Nanobody design against a Devosia VOC family protein

The target was a VOC (vicinal oxygen chelate) family protein from Devosia, and the sequence used may be one domain of it. The binder was a 120-residue nanobody, numbered sequentially along the chain and not by an antibody scheme. All structures and binding outcomes here were computed by a predictive model, and none was measured.

Target sequence: MKLNHANLAVVDVGATIAFFERFLGFTVLANRNDAFAVLDDGHGFVFNLMVPAKGEVVAYSRNFHLGFFVADEAAVRDKHAELTDAGVETGDVQFHKRGPTGSVGFYCMTPGGFLIEVAANL

Starting nanobody: QVQLVETGGGLVQAGGSLRLSCAASGNISSIDMMGWFRQAPGKQRELVAAINKDGRLAYADSVKGRFTISRDNTKGSVYLQMNSLKPEDTAVYYCAALEIIEVGKLQLYWGRGTQVTVSS

Computed backbone of the complex, before any changes:
């Protein structure tokens, strides 16, 4: 059994689609008027984005995030620079004593109202 | 409600070409996307190419420039032209159709798959 999809109600479906396409390599498989979209990461993970129900406020728990592991520290820093250069609100690249080799990464706010983490194991 | 049948798979030498066909039947007017996915043994199913109802195309990076998806709207058929094949393209290729039922609800339809084997 593998986790292979997620479905989120997000603040701005259209902007979130554009963010995931431009910076995270997702492909849009279907989009019904920016109200419900189906994205694929190219590796078997499906990510659905939808508008909230009428009257629903989109608010995620503190530090809720989606994580992306990249190959190494250079890849982390390259993505960080790409996002920062595009004006995206991005946390600092930080090192953590996680696992036997440690890790390096940063957090970034998405237009969907949730964080992503871009990290690499060292 | 939708049935998909793939044909055109087979064994081919590296550098060769194959053309996959997918015949769609049933209530196909509501389909938002048709496309091709593939799965090699021990690996996850992955997107290869897709065409949505607006005619937008999508390709996995690993196949860009080598594979071309096309659609015959009058027949409800979708094709995948695969050129410059590599051993890493070896997989079962599945035709897929996606229908958005409503916000937050979708239906996926899958064909039975067709084996593509690329020998070096």
């Amino acid at each position: 059994m593998k986790l292979n999809h997620a479905n989120l109600a997000v603040v701005d479906v259209g902007a979130t689609i554009a963010f995931f396409e431009r910076f995270l390599g997702f492909t849009v498989l279907a989009n019904r008027n920016d109200a419900f979209a189906v994205l694929d990461d190219g590796h078997g993970f499906v990510f659905n984005l939808m508008v909230p129900a009428k009257g629903e406020v989109v608010a995620y728990s503190r530090n809720f995030h989606l994580g992306f592991f990249v190959a190494d520290e250079a890849a982390v820093r390259d993505k960080h620079a790409e996002l920062t250069d595009a004006g995206v609100e991005t946390g600092d690249v930080q090192f953590h004593k996680r696992g036997p080799t440690g890790s390096v990464g940063f957090y970034c706010m998405t237009p969907g109202g949730f964080l992503i983490e871009v990290a690499a194991n060292l | 409600q939708v049935q998909l049948v793939e044909t055109g798979g087979g064994l081919v030498q590296a550098g060769g070409s194959l053309r996959l066909s997918c015949a769609a039947s049933g209530n196909i007017s509501s389909i938002d996307m048709m496309g091709w996915f593939r799965q090699a043994p021990g690996k996850q199913r992955e997107l290869v190419a897709a065409i949505n109802k607006d005619g937008r195309l999508a390709y996995a990076d690993s196949v860009k420039g080598r594979f071309t998806i096309s659609r015959d709207n009058t027949k409800g058929s979708v094709y995948l032209q695969m050129n410059s094949l590599k051993p890493e393209d070896t997989a079962v290729y599945y035709c897929a159709a996606l229908e958005i039922i409503e916000v937050g609800k979708l239906q996926l339809y899958w064909g039975r798959g067709t084996q593509v084997t690329v020998s070096s």

The site lay mostly on the target's β-strands. In the starting complex, the nanobody's CDR3 covered a largely hydrophobic patch including target Ala30, Phe36, Val38 and Met50, while CDR1 met target Leu29 and Arg32. Each mutant was made from the running best, initially the starting nanobody, and compared with it. All substitutions were in the binder.

Mutant 1. p.Met33Leu/p.Lys105Arg changed CDR1 Met33, which rested on target Leu29, and CDR3 Lys105, which grazed target Phe36. In the prediction, the pair seemed highly unfavorable to binding, and it was dropped. The model could not place the mutant reliably on the target. Branched leucine may fit less well than flexible methionine, but the two effects could not be separated.

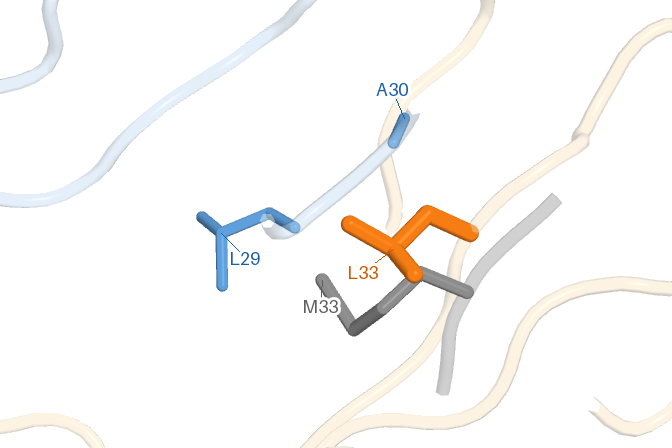
Close-up of p.Met33Leu near target Leu29 and Ala30, with the old side chain gray, the new one orange and target residues blue. These views use one predicted model apiece and draw its polar contacts as dashes; the discussion ignores those that don't recur across predictions.

Mutant 2. p.Met33Arg changed only the methionine lying against target Leu29. For predicted binding, this was very harmful, and methionine stayed. No dependable pose emerged. Arginine is also long and flexible, but its charged tip probably suited this hydrophobic contact poorly.

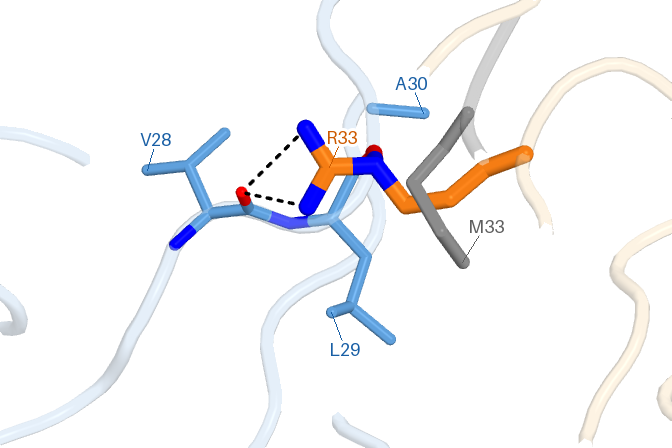
Close-up of p.Met33Arg with target Val28, Leu29 and Ala30.

Mutant 3. p.Met33Trp put a large aromatic side chain at the same contact with target Leu29. If it were made, binding would be expected to suffer severely, so it was not kept. The binding mode was again uncertain. Together, the three replacements suggested that the position needed a slender, flexible, nonpolar chain, and that hydrophobicity alone was not enough.

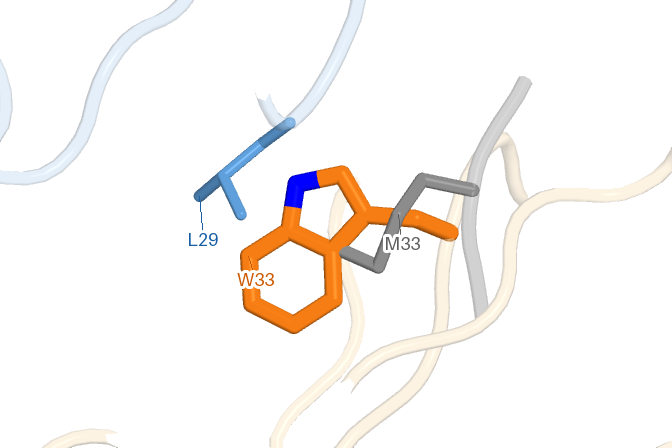
Close-up of p.Met33Trp with target Leu29.

Mutant 4. p.Leu98Asn/p.Gly104Leu altered CDR3, where Leu98 sat against target Val38 and Gly104 brushed target Asn7, Phe36 and Met50. Per the model, the pair probably impaired recognition greatly, and it was discarded. No convincing complex formed. Polar asparagine may have weakened a hydrophobic contact, or leucine may have disturbed the loop.

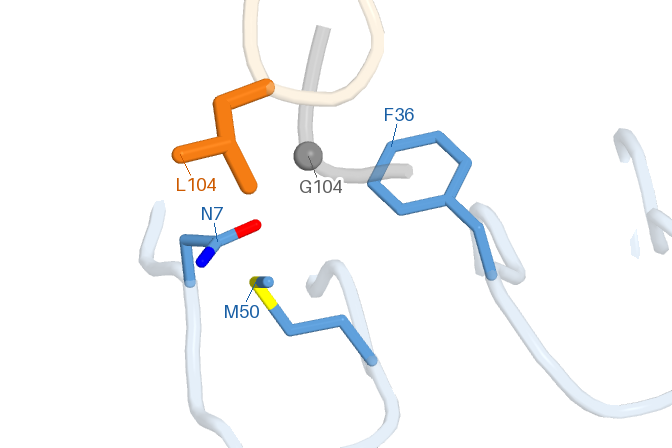
Close-up of p.Gly104Leu with target Asn7, Phe36 and Met50.

Mutant 5. p.Val103Phe/p.Lys105Trp introduced two aromatics into CDR3. Val103 had contacted target Ala35, Phe36, Met50 and Val51, and Lys105 had only skimmed Phe36. This combination tended to worsen modelled binding sharply, and the starting design remained the running best. The model settled on no clear pose. Crowding at the loop tip was plausible, though neither ring could be blamed individually.

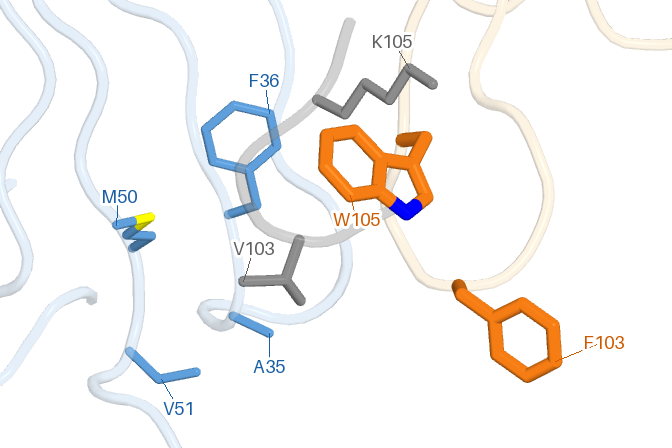
Close-up of p.Val103Phe/p.Lys105Trp laid onto the earlier design's pose, with target Ala35, Phe36, Met50 and Val51.

Mutant 6. p.Gly104Pro replaced the CDR3 glycine that lightly touched target Asn7, Phe36 and Met50. The variant gave a predicted affinity gain and became the running best. Pro104 packed against target Phe36, while binder Val103 let go of Ala35 and Met50. The framework also gained contacts: binder Phe37 met target Asp40, Gln44 met target His43, and Leu47 formed a backbone-to-backbone hydrogen bond with target Gly42. Proline probably stiffened the loop while offering a compact nonpolar face to the aromatic ring.

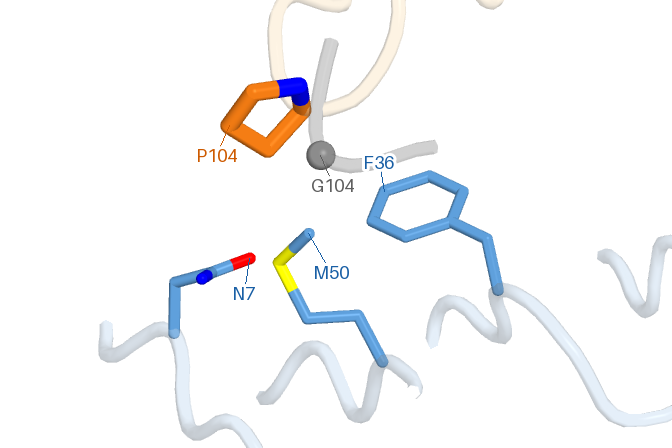
Close-up of p.Gly104Pro with target Asn7, Phe36 and Met50.

Mutant 7. p.Asp32Tyr replaced the CDR1 aspartate that formed a salt bridge with target Arg32. Placed in the running best, it seemed unfavorable to predicted binding and was rejected. Tyrosine lay against target Ala30 and Arg32. Binder Leu98 lost a contact with target Leu29, and binder Lys53 no longer sat near the like-charged Arg32. Apparently neither the new packing nor the eased repulsion made up for the salt bridge.

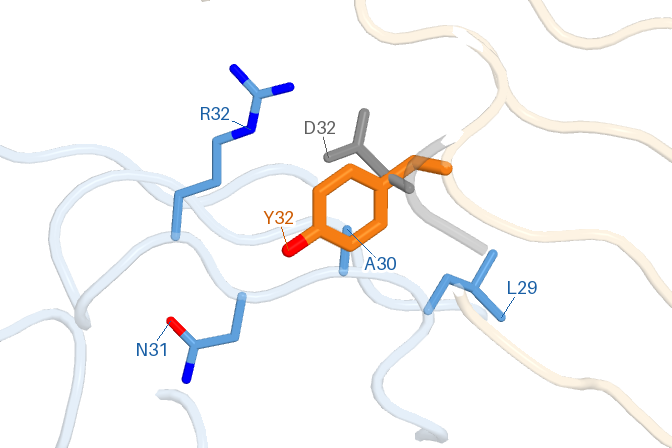
Close-up of p.Asp32Tyr with target Leu29, Ala30, Asn31 and Arg32.

Mutant 8. p.Asp32Tyr/p.Leu98Val combined that replacement of the salt-bridging aspartate with a shorter side chain at CDR3 Leu98, which touched target Leu29 and Val38. For modelled binding, the pair was very harmful, and neither was retained. No reliable pose was found. Since tyrosine alone had cost less, valine probably added to the damage, perhaps by falling short of leucine's partners.

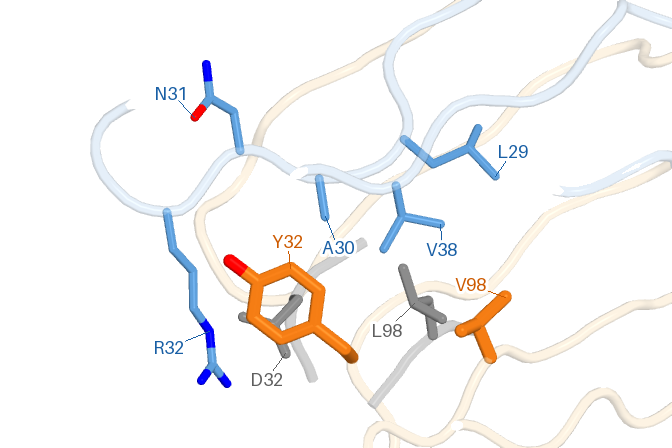
Close-up of p.Asp32Tyr/p.Leu98Val with target Leu29, Ala30, Asn31, Arg32 and Val38.

Mutant 9. p.Asp32Glu lengthened the acidic CDR1 side chain paired with target Arg32. If it were made, binding would be expected to improve, and it joined the running best. Glu32 preserved the salt bridge, and no new contact accounted for the gain. The extra methylene may have let the charges meet with better geometry.

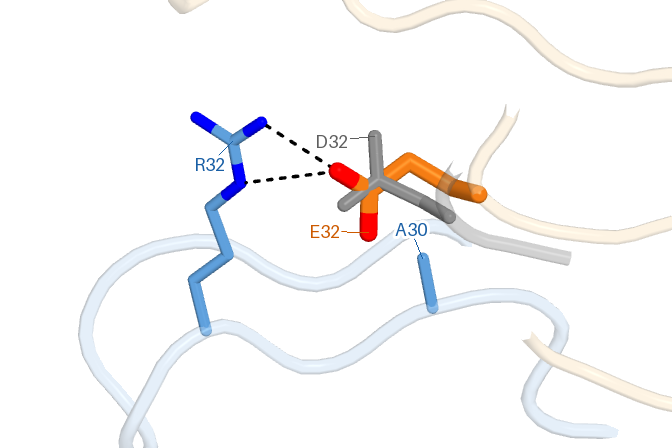
Close-up of p.Asp32Glu with target Ala30 and Arg32.

Mutant 10. p.Asn52Leu/p.Ala58His changed CDR2, where Asn52 scarcely reached target Leu29 and Ala58 scarcely reached target Thr27. Per the model, the pair probably enhanced recognition, and both were carried forward. Leu52 settled against target Val28 and Leu29, while His58 packed against target Thr27 and hydrogen-bonded to it. Binder Lys53 was also no longer close to target Arg32. Each new side chain matched its neighbor's chemistry, nonpolar at Leu29 and polar at Thr27, but their separate shares were unknown.

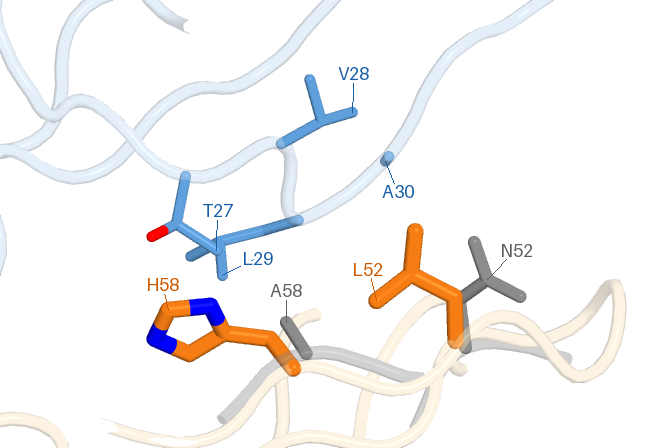
Close-up of p.Asn52Leu/p.Ala58His with target Thr27, Val28, Leu29 and Ala30.

Mutant 11. p.Val103Pro changed the CDR3 valine resting on target Phe36. It tended to leave predicted binding about where it was, and valine stayed. Proline made the same contact, suggesting that either small nonpolar residue could serve here.

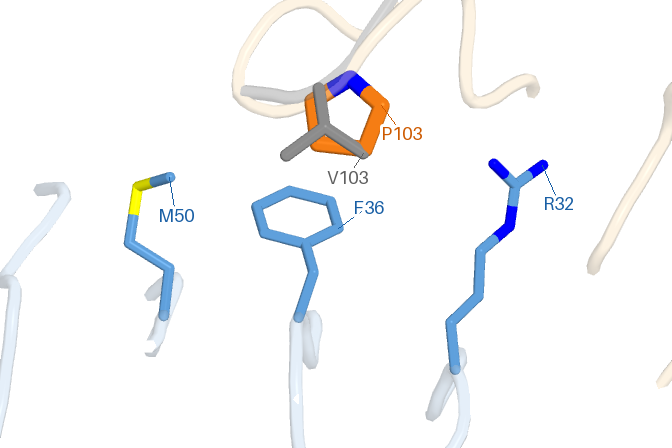
Close-up of p.Val103Pro with target Arg32, Phe36 and Met50.

Mutant 12. p.Ile31Phe/p.Val103Pro repeated that substitution beside target Phe36 and enlarged CDR1 Ile31, which had no consistent target contact. Predicted affinity was roughly at parity with the running best, and the variant was not adopted. Phe31 found no steady partner, Pro103 still touched target Phe36, and binder Leu47 picked up target Asp40. Comparison with mutant 11 suggested that phenylalanine added little here.

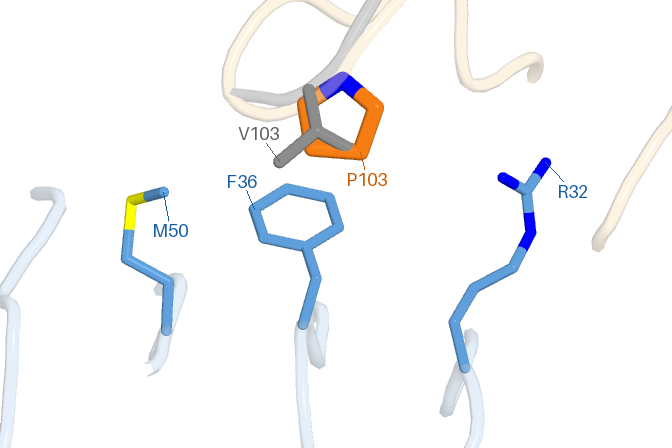
Close-up of p.Val103Pro with target Arg32, Phe36 and Met50.

Mutant 13. p.Ile31Phe/p.Leu106Ile paired the same change at the non-contacting CDR1 position with one at CDR3 Leu106, which lay on target Val38. In the running best, the pair seemed favorable to computed binding, and both were kept. Ile106 packed against target Phe36 instead of Val38, while Phe31 still made no lasting contact. Isoleucine's different branching may have suited the aromatic ring, but it was never tested alone, so the gain could only be assigned to the pair.

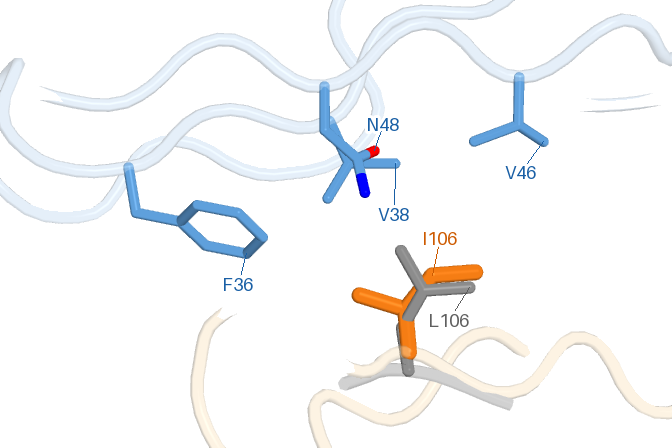
Close-up of p.Leu106Ile with target Phe36, Val38, Val46 and Asn48.

Mutant 14. p.Leu98Val/p.Ile100Trp shortened CDR3 Leu98, which touched target Leu29 and Val38, and enlarged Ile100, which touched target Arg32 and Phe36. For predicted binding, this was severely harmful, and it was set aside. The mutant could not be positioned with confidence. Valine may have left a gap, or tryptophan may have crowded its neighbors.

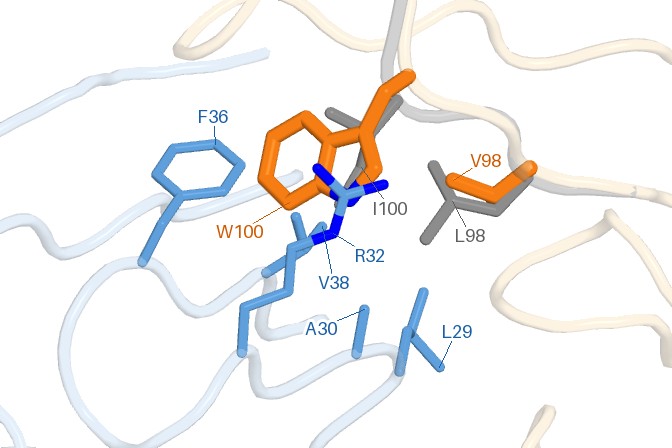
Close-up of p.Leu98Val/p.Ile100Trp laid onto the earlier design's pose, with target Leu29, Ala30, Arg32, Phe36 and Val38.

Mutant 15. p.Pro104Ile replaced the CDR3 proline, by then seated against target Asn7, Phe36 and Met50. If it were made, binding would be expected to be badly compromised, so proline stayed. Isoleucine still reached target Phe36 and Met50 but not Asn7, and binder Val103 lost Phe36. Since proline outperformed both flexible glycine and hydrophobic isoleucine, its advantage probably lay in the loop shape it imposed.

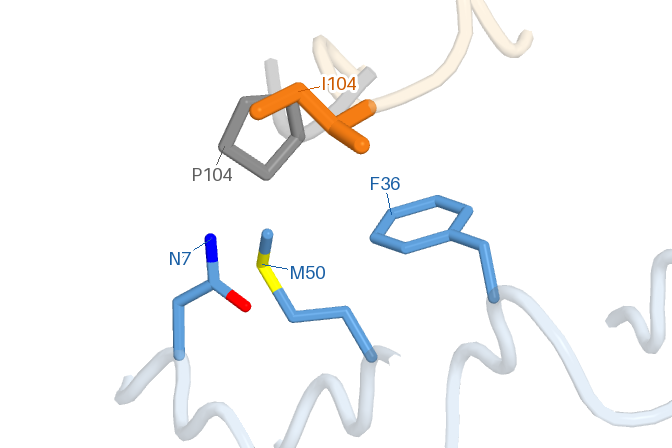
Close-up of p.Pro104Ile with target Asn7, Phe36 and Met50.

Mutant 16. p.Gly55Asp added a negative charge at a CDR2 position with no regular target contact. Per the model, it probably left recognition intact, and it was not carried forward. The aspartate also stayed clear of the target, which likely explained the lack of effect.

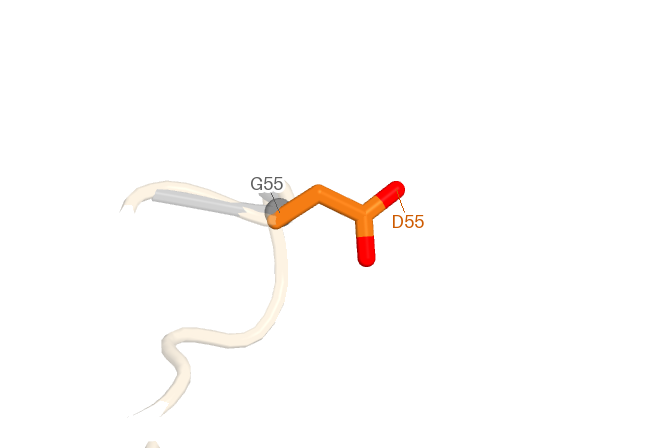
Close-up of p.Gly55Asp, with no target residue near enough to be drawn.

Mutant 17. p.Ile100Tyr changed the CDR3 isoleucine lying against target Arg32 and Phe36. It tended to worsen modelled binding and was rejected. Tyrosine kept both partners and binder Val103 gained target Met50, but binder Pro104 lost its packing on Asn7, Phe36 and Met50. The larger ring apparently shifted the loop and unseated the proline.

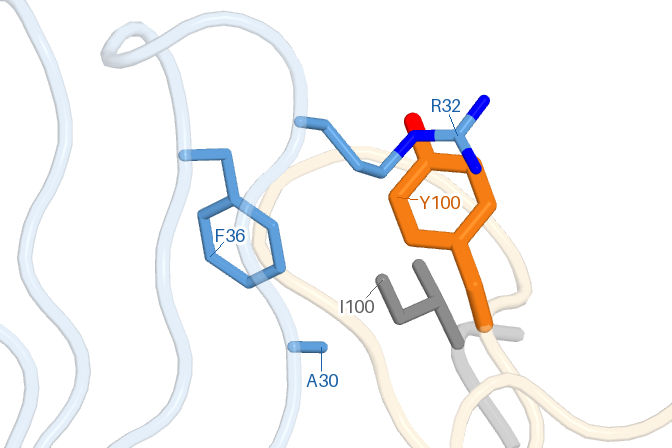
Close-up of p.Ile100Tyr with target Ala30, Arg32 and Phe36.

The best design overall was mutant 13, carrying p.Ile31Phe/p.Asp32Glu/p.Asn52Leu/p.Ala58His/p.Gly104Pro/p.Leu106Ile. It was predicted to bind far better than the starting nanobody, and its interface was modelled with confidence.

Final nanobody: QVQLVETGGGLVQAGGSLRLSCAASGNISSFEMMGWFRQAPGKQRELVAAILKDGRLHYADSVKGRFTISRDNTKGSVYLQMNSLKPEDTAVYYCAALEIIEVPKIQLYWGRGTQVTVSS

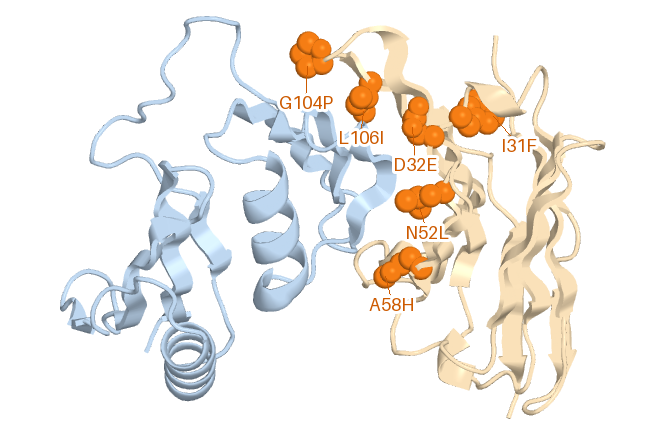
The whole final complex, with the target pale blue, the binder pale orange and side chains that differ from the start as orange spheres.

Against this target, the predictions favored compact nonpolar side chains around target Phe36, supplied by binder Ile100, Val103, Pro104 and Ile106. Proline was the preferred residue at 104 and was tolerated at 103. Target Leu29 was covered by binder Met33, Leu52 and Leu98, with Leu98 also reaching target Val38.

Around this core, the predictions favored an acid at binder position 32, glutamate over aspartate, to pair with target Arg32. Binder His58, gained together with Leu52, supplied a hydrogen bond to target Thr27. The framework completed the interface, with binder Phe37 on target Asp40 and backbone hydrogen bonds from binder Arg45 and Leu47 to target His43 and Gly42, respectively.

The predictions argued against replacing binder Met33 or Pro104, giving up the salt bridge, or adding bulky aromatics to CDR3. Every mutant that shortened Leu98 also fared badly, although each carried a second substitution. Binder positions 31 and 55 made no steady contact and showed no benefit of their own.